User: How can a minibinder cover a patch of tyrosines and methionine while accommodating the lysines around it? The site is on a bacterial YdhG-like domain-containing protein.

Target: MEAVKNVDAYIKKFPADIQERLRAIRTIIKNTAPDAKEMISYGMPAYKLNGKPLVYFAGYKNHIGFYATPNGHAAFQKELSAYKQGKGSVQFPLTEPLPSDLIKKIVVFRINDVTNK

Starting binder: GLIALVKRLIKQAKKVKKGGFETYEADTLIEELEMFLILLEMAQEYLENGGSDDYNPEDVLNALSPDHLAEFEEKKREAIALIKAFEEYEANQ

Computed backbone of the complex, before any changes:
Amino acid sequence: MEAVKNVDAYIKKFPADIQERLRAIRTIIKNTAPDAKEMISYGMPAYKLNGKPLVYFAGYKNHIGFYATPNGHAAFQKELSAYKQGKGSVQFPLTEPLPSDLIKKIVVFRINDVTNK
Amino acid sequence: GLIALVKRLIKQAKKVKKGGFETYEADTLIEELEMFLILLEMAQEYLENGGSDDYNPEDVLNALSPDHLAEFEEKKREAIALIKAFEEYEANQ
């Protein structure tokens, strides 16, 4: 299996409908955190700010996975309660629009969390 | 197992942070190791429980790919070095 080298290559491996969702969440993150470095970590799109993990996302069969560290998920537990959640993760089903404003708020929270440590 | 090792490294890195030693580096390693742990535990649940319609087997197996294990080995080396440095620091107080 060939490792993906960047987020563009990662997205291209998915069906077109999933690609659209991946591009949408990527755009939200990049607009919200323009100073974050985009990379691939553990095989998925990752964002680091000041050398620390900020957020990750991944495409799955029926959802987009979003990972904002335990701190990020705990801070928005009420708003995330409508979604299926794993340990330190949340699932945004492909049958619904991405919650763009919520994702933006979580990324803003993580920026503050990273810069104030 | 690997999950147990990652959990142990996280616990030890948390002790380094609590001790006030290289806290920015310790916190960074903790967060990176926690991400890998999330992926490992997802893969374990899939393998033990017969999977989920929400995940492809290929996505789960990628958590154990050579590239992911190599990335973990780098972070493991960093964590061990930090933990060892903290132990030496404490011994010299």
């Amino acid at each position: 299996m060939e490792a993906v080298k960047n987020v563009d290559a990662y997205i291209k491996k998915f069906p077109a409908d999933i690609q659209e969702r991946l591009r949408a969440i990527r755009t939200i993150i990049k607009n919200t955190a323009p100073d974050a470095k985009e990379m691939i970590s553990y095989g998925m799109p990752a964002y680091k700010l000041n050398g620390k993990p900020l957020v990750y996302f991944a495409g799955y069969k029926n959802h987009i996975g979003f990972y904002a560290t335990p701190n990020g998920h705990a801070a928005f537990q009420k708003e995330l309660s409508a979604y299926k959640q794993g340990k330190g993760s949340v699932q945004f089903p492909l049958t619904e629009p991405l919650p763009s404003d919520l994702i933006k708020k979580i990324v803003v929270f993580r920026i503050n969390d990273v810069t104030n440590k | 197992g690997l999950i147990a090792l990652v959990k142990r490294l996280i616990k030890q890195a948390k002790k380094v942070k609590k001790g006030g030693f290289e806290t920015y580096e310790a916190d960074t390693l903790i967060e990176e190791l926690e991400m890998f742990l999330i992926l490992l535990e997802m893969a374990q649940e899939y393998l033990e429980n017969g999977g989920s319609d929400d995940y492809n087997p290929e996505d789960v197996l990628n958590a154990l790919s050579p590239d992911h294990l190599a990335e973990f080995e780098e972070k493991k080396r960093e964590a061990i070095a930090l933990i060892k440095a903290f132990e030496e620091y404490e011994a010299n107080q």

Model: It must balance burying nonpolar surface against keeping polar groups paired or in water. All structures and binding effects here are model predictions, with no assay behind them. Mutations are always in the binder.

User: Binder I38 rests against target Y67 and G88, and D54 forms a salt bridge with target K84. What does I38D+D54Y do?

Model: It is predicted to impair binding. No reliable pose emerges, but putting charge on a nonpolar contact and removing a salt bridge could both cost.

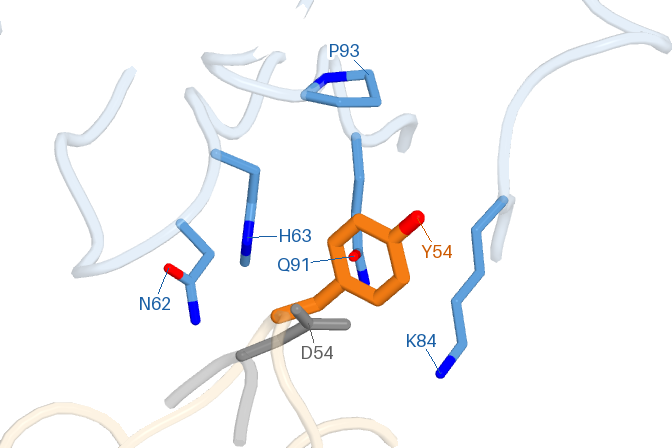
D54Y near target K84 and Q91, with the old side chain gray, the new one orange and target residues blue. Dashes in these pictures mark polar contacts in a single prediction; the discussion ignores those that don't recur across predictions.

User: What about M35D+I38R? M35 lies against target M44, Y56 and Y67, beside I38's contact.

Model: Predicted affinity decreases sharply. The pose is uncertain, though stripping water from charges on this hydrophobic patch is probably expensive.

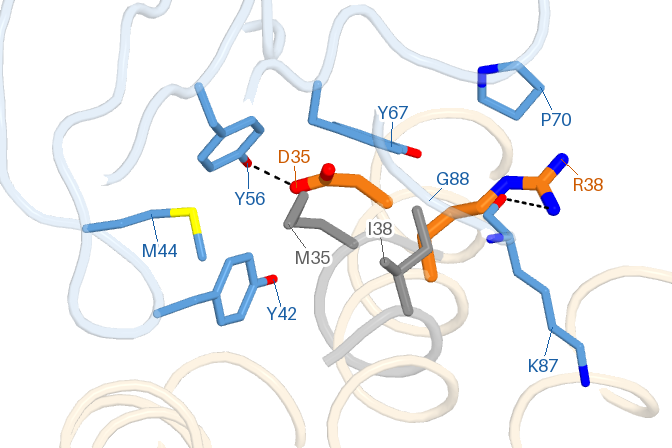
M35D+I38R with target M44, Y56, Y67 and G88.

User: And E41R+D53E? E41 has no lasting partner, while D53 makes a backbone hydrogen bond to target N62.

Model: The variant underperforms in silico. E53 keeps that bond, but R41 sits near target K87, suggesting repulsion.

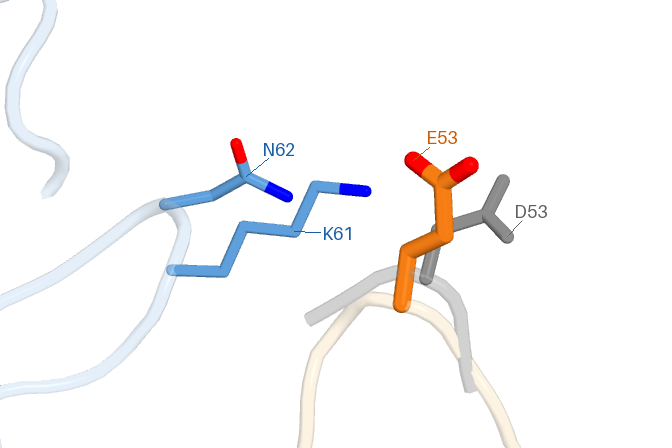
D53E beside target K61 and N62.

User: D54H+E71V changes the partner of target K84 and a glutamate that hydrogen-bonds to target S41 and the Y42 backbone. What happens?

Model: Predicted affinity decreases. H54 hydrogen-bonds to K84 without a salt bridge, and V71 only leans on Y42. Either polar loss could matter.

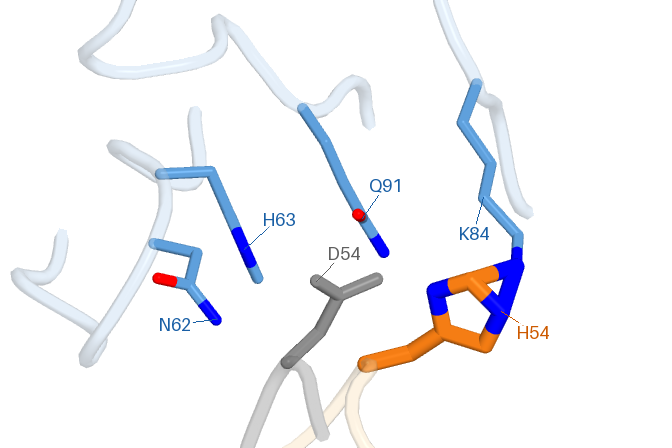
D54H with target H63, K84 and Q91.

User: E31 touches target P53 and pairs with target R110 and K117; binder N62 touches target M1. How does E31M+N62Q fare?

Model: It is predicted to improve binding and becomes the working design. M31 keeps the P53 contact without the salt bridges, and Q62 has no stable partner. Methionine may suit the nonpolar proline ring better, but neither mutation is isolated.

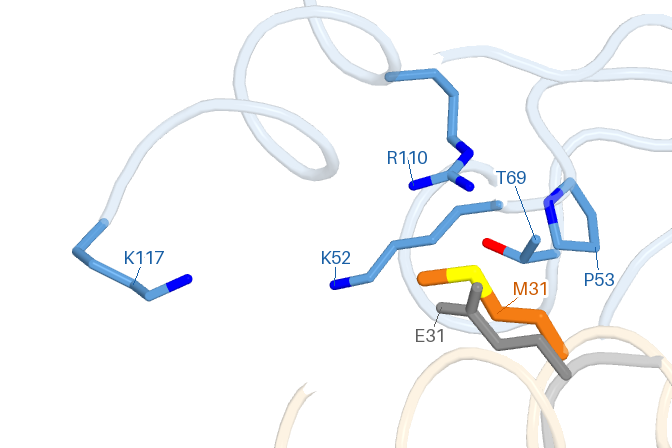
E31M with target P53, R110 and K117.

User: Y55 lies against target Y60 and H63 and hydrogen-bonds to target Q91; D67 grazes target A3. What about Y55F+D67S?

Model: This underperforms the working design in silico. F55 retains only Y60, while S67 stays marginal. The tyrosine hydroxyl may help position the binder's loop.

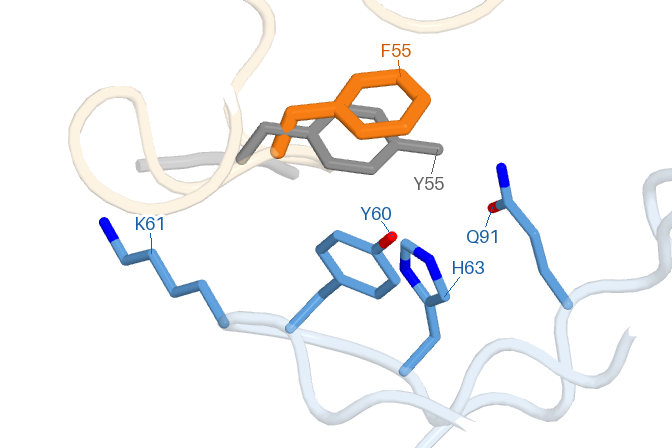
Y55F with target Y60, H63 and Q91.

User: And E34D+I38L, where E34 touches target P70 and I38 meets target Y67 and G88?

Model: Predicted affinity decreases. Both keep their partners, so direct contacts explain little, although binder D53 and H68 lose hydrogen bonds elsewhere.

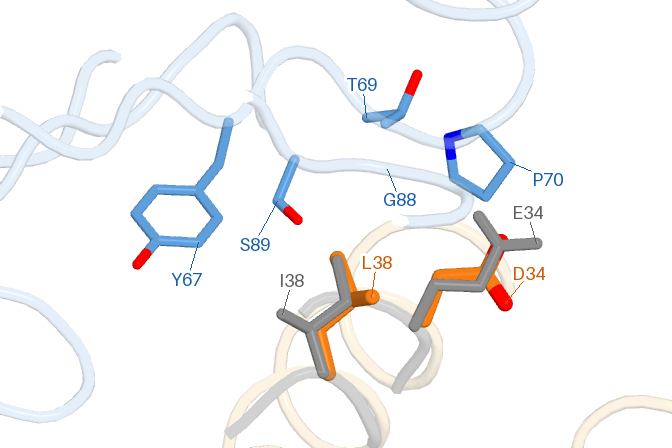
E34D+I38L with target Y67, P70 and G88.

User: D27 forms a salt bridge with target K52, and D59 touches target Y60. What does D27R+D59Y do?

Model: It is predicted to impair binding. Y59 adds contact with target F14. R27 trades K52 for target D113 but approaches target R110, whose positive charge may offset the gains.

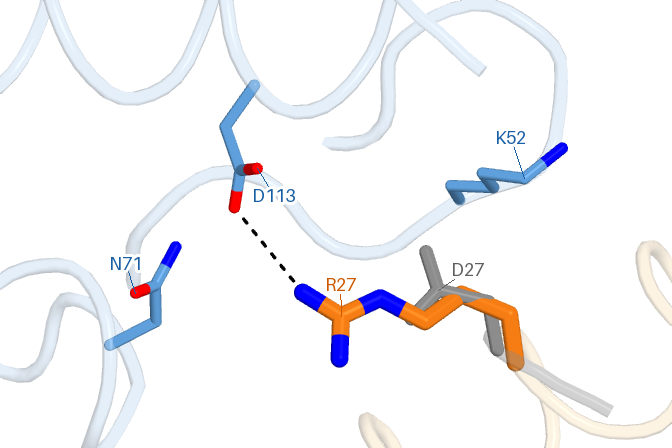
D27R with target K52, N71 and D113.

User: I38 still meets target Y67 and G88, while D54 now hydrogen-bonds to target N62 and the K61 backbone. How about I38M+D54L?

Model: The pair underperforms in silico. M38 also reaches target S89, but L54 merely rests on target K84. Losing the loop's hydrogen bonds may outweigh the added packing.

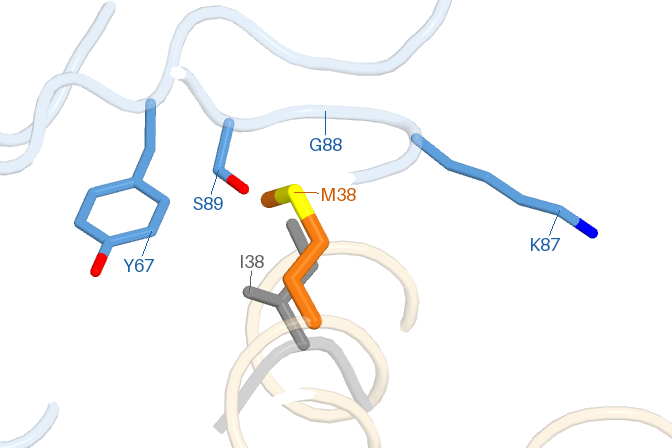
I38M with target Y67, G88 and S89.

User: Y24 lies along target K52 and hydrogen-bonds to the target N50 backbone. What about Y24L+E34D, which also alters the contact with target P70?

Model: Predicted affinity decreases. L24 loses the hydrogen bond and scarcely reaches K52, a plausible cause. D34 still touches P70, but appears in another losing variant too.

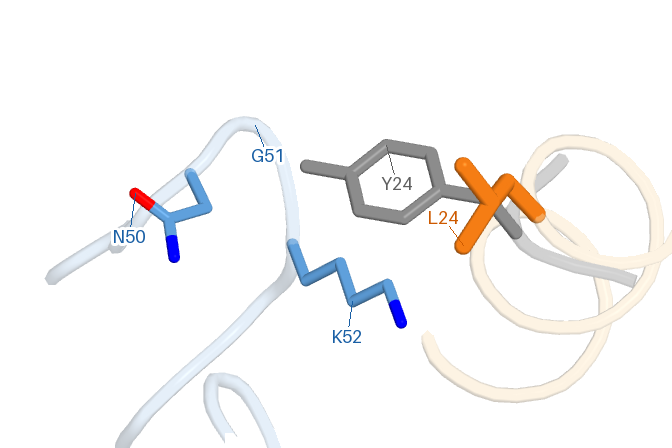
Y24L with target N50, G51 and K52.

User: And E34I+E71W, replacing the glutamates at target P70 and at target S41 and Y42?

Model: It is predicted to impair binding severely. Without a trustworthy pose, I can only infer that tryptophan cannot reproduce E71's hydrogen bonds and may crowd the site.

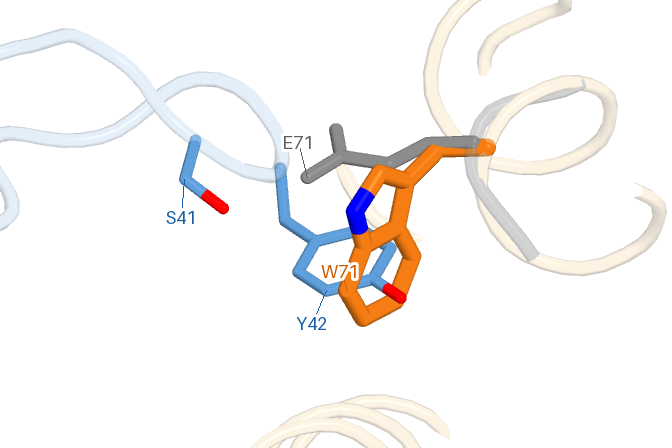
E71W laid onto the working design's pose, with target S41 and Y42.

User: D53 makes its backbone bond to target N62, and H68 touches target Y42 and G43, hydrogen-bonding to their backbone. What does D53E+H68S do?

Model: Predicted affinity increases greatly, making this the working design. E53 keeps its bond, while S68 only touches Y42. Binder E32 gains a backbone hydrogen bond to Y42, M35 gains contact with it, and D54 bonds to target Q91. The smaller serine may let Y42 settle closer, though neither mutation appears alone.

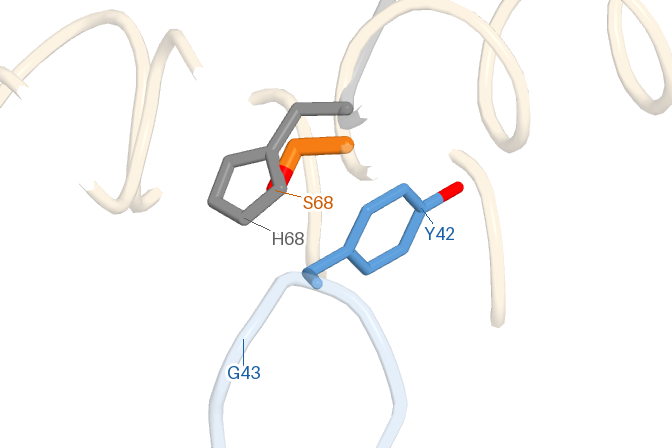
H68S beside target Y42 and G43.

User: L39 sits against target Y42 and M44, and F72 just brushes Y42. How does L39F+F72K fare?

Model: It underperforms badly in silico. F39 also reaches target Y56 and Y67, and K72 lies against Y42, but binder M35 loses Y42 and M44. The ring may displace its neighbor, and lysine may disturb the binder's own packing.

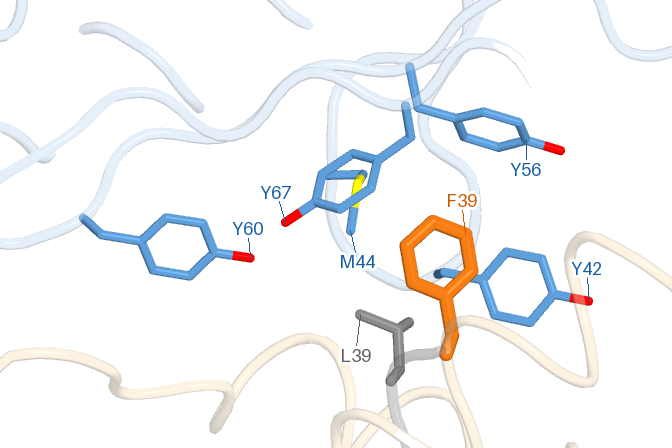
L39F with target Y42, M44, Y56 and Y67.

User: M35 now spans target Y42, M44, Y56 and Y67, and S68 touches Y42. What about M35L+S68I?

Model: Predicted affinity decreases. Both keep their partners, but binder E32 loses its bond to Y42. Branched side chains may fit less well here.

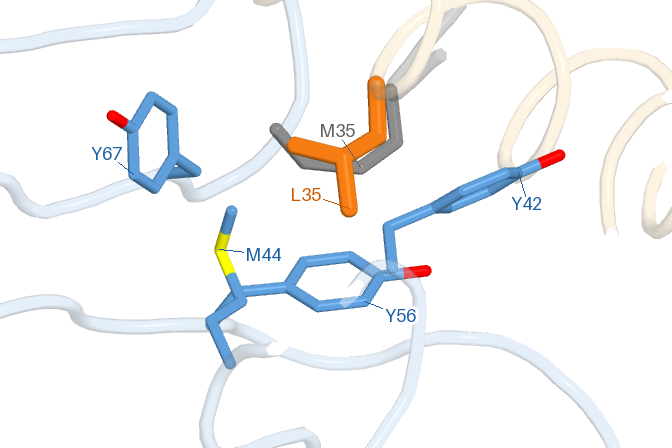
M35L with target Y42, M44, Y56 and Y67.

User: And E53W+Q62T? E53's backbone bonds to target N62, and Q62 now hydrogen-bonds to the target G43 backbone.

Model: It is predicted to impair binding. W53 lies on target K84 and T62 touches G43, but both hydrogen bonds vanish, which probably contributes.

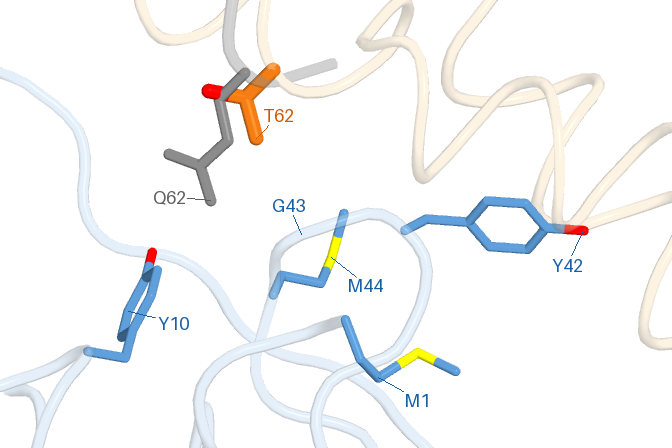
Q62T with target Y42, G43 and M44.

User: L61 touches target M1, and E71 still bonds to target S41 and Y42. What does L61I+E71N do?

Model: Predicted affinity decreases steeply. I61 hardly reaches M1, N71 bonds to Y42 but loses S41, and binder Y55 leaves target Y60 and H63. Glutamate's reach and charge may matter at 71.

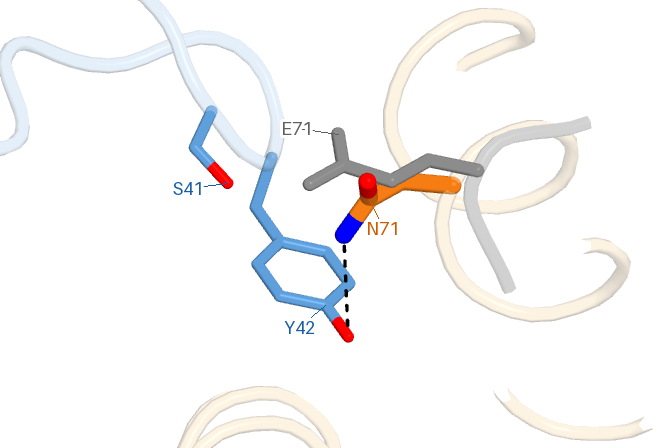
E71N beside target S41 and Y42.

User: What about M35D+S68F, changing the methionine on the target's tyrosine patch and the serine beside target Y42?

Model: It underperforms by a wide margin in silico. The binding mode is unresolved; buried charge at 35 and bulk at 68 are both plausible causes.

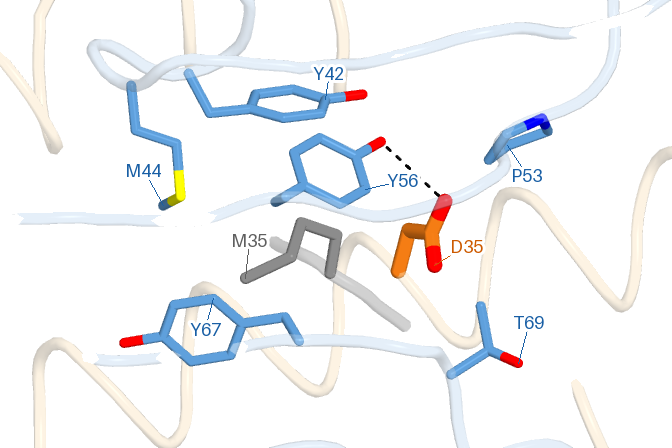
M35D with target Y42, M44, Y56 and Y67.

User: Which design is best overall, and what does this target want?

Model: The best carries E31M+D53E+N62Q+H68S and far outperforms the start in silico, with a confidently modelled interface.

Final binder: GLIALVKRLIKQAKKVKKGGFETYEADTLIMELEMFLILLEMAQEYLENGGSEDYNPEDVLQALSPDSLAEFEEKKREAIALIKAFEEYEANQ

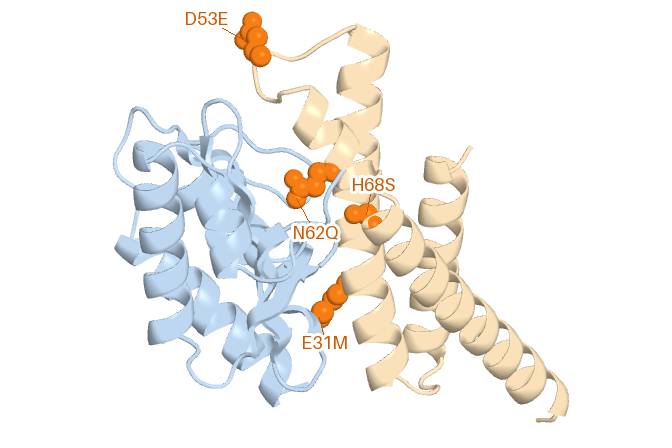
The final complex, with the target pale blue, the binder pale orange and mutated side chains as orange spheres.

The predictions favor a nonpolar center, with binder M35, I38 and L39 covering target Y42, M44, Y56 and Y67, and M31 on target P53. Around it they favor acidic D27 and E32 facing target K52 and K48, and hydrogen bonds from Y24 to target N50, Q62 to target G43, and E71 to target S41 and Y42. The binder's loop appears to need D54 for target K84 and Q91, and Y55 for target Y60 and H63. A small side chain seems to suit position 68.

They disfavor charge at binder positions 35 and 38, extra bulk at 39, arginine near the target's basic residues, and replacing D54 or E71. Because every variant pairs mutations, these preferences remain inferences.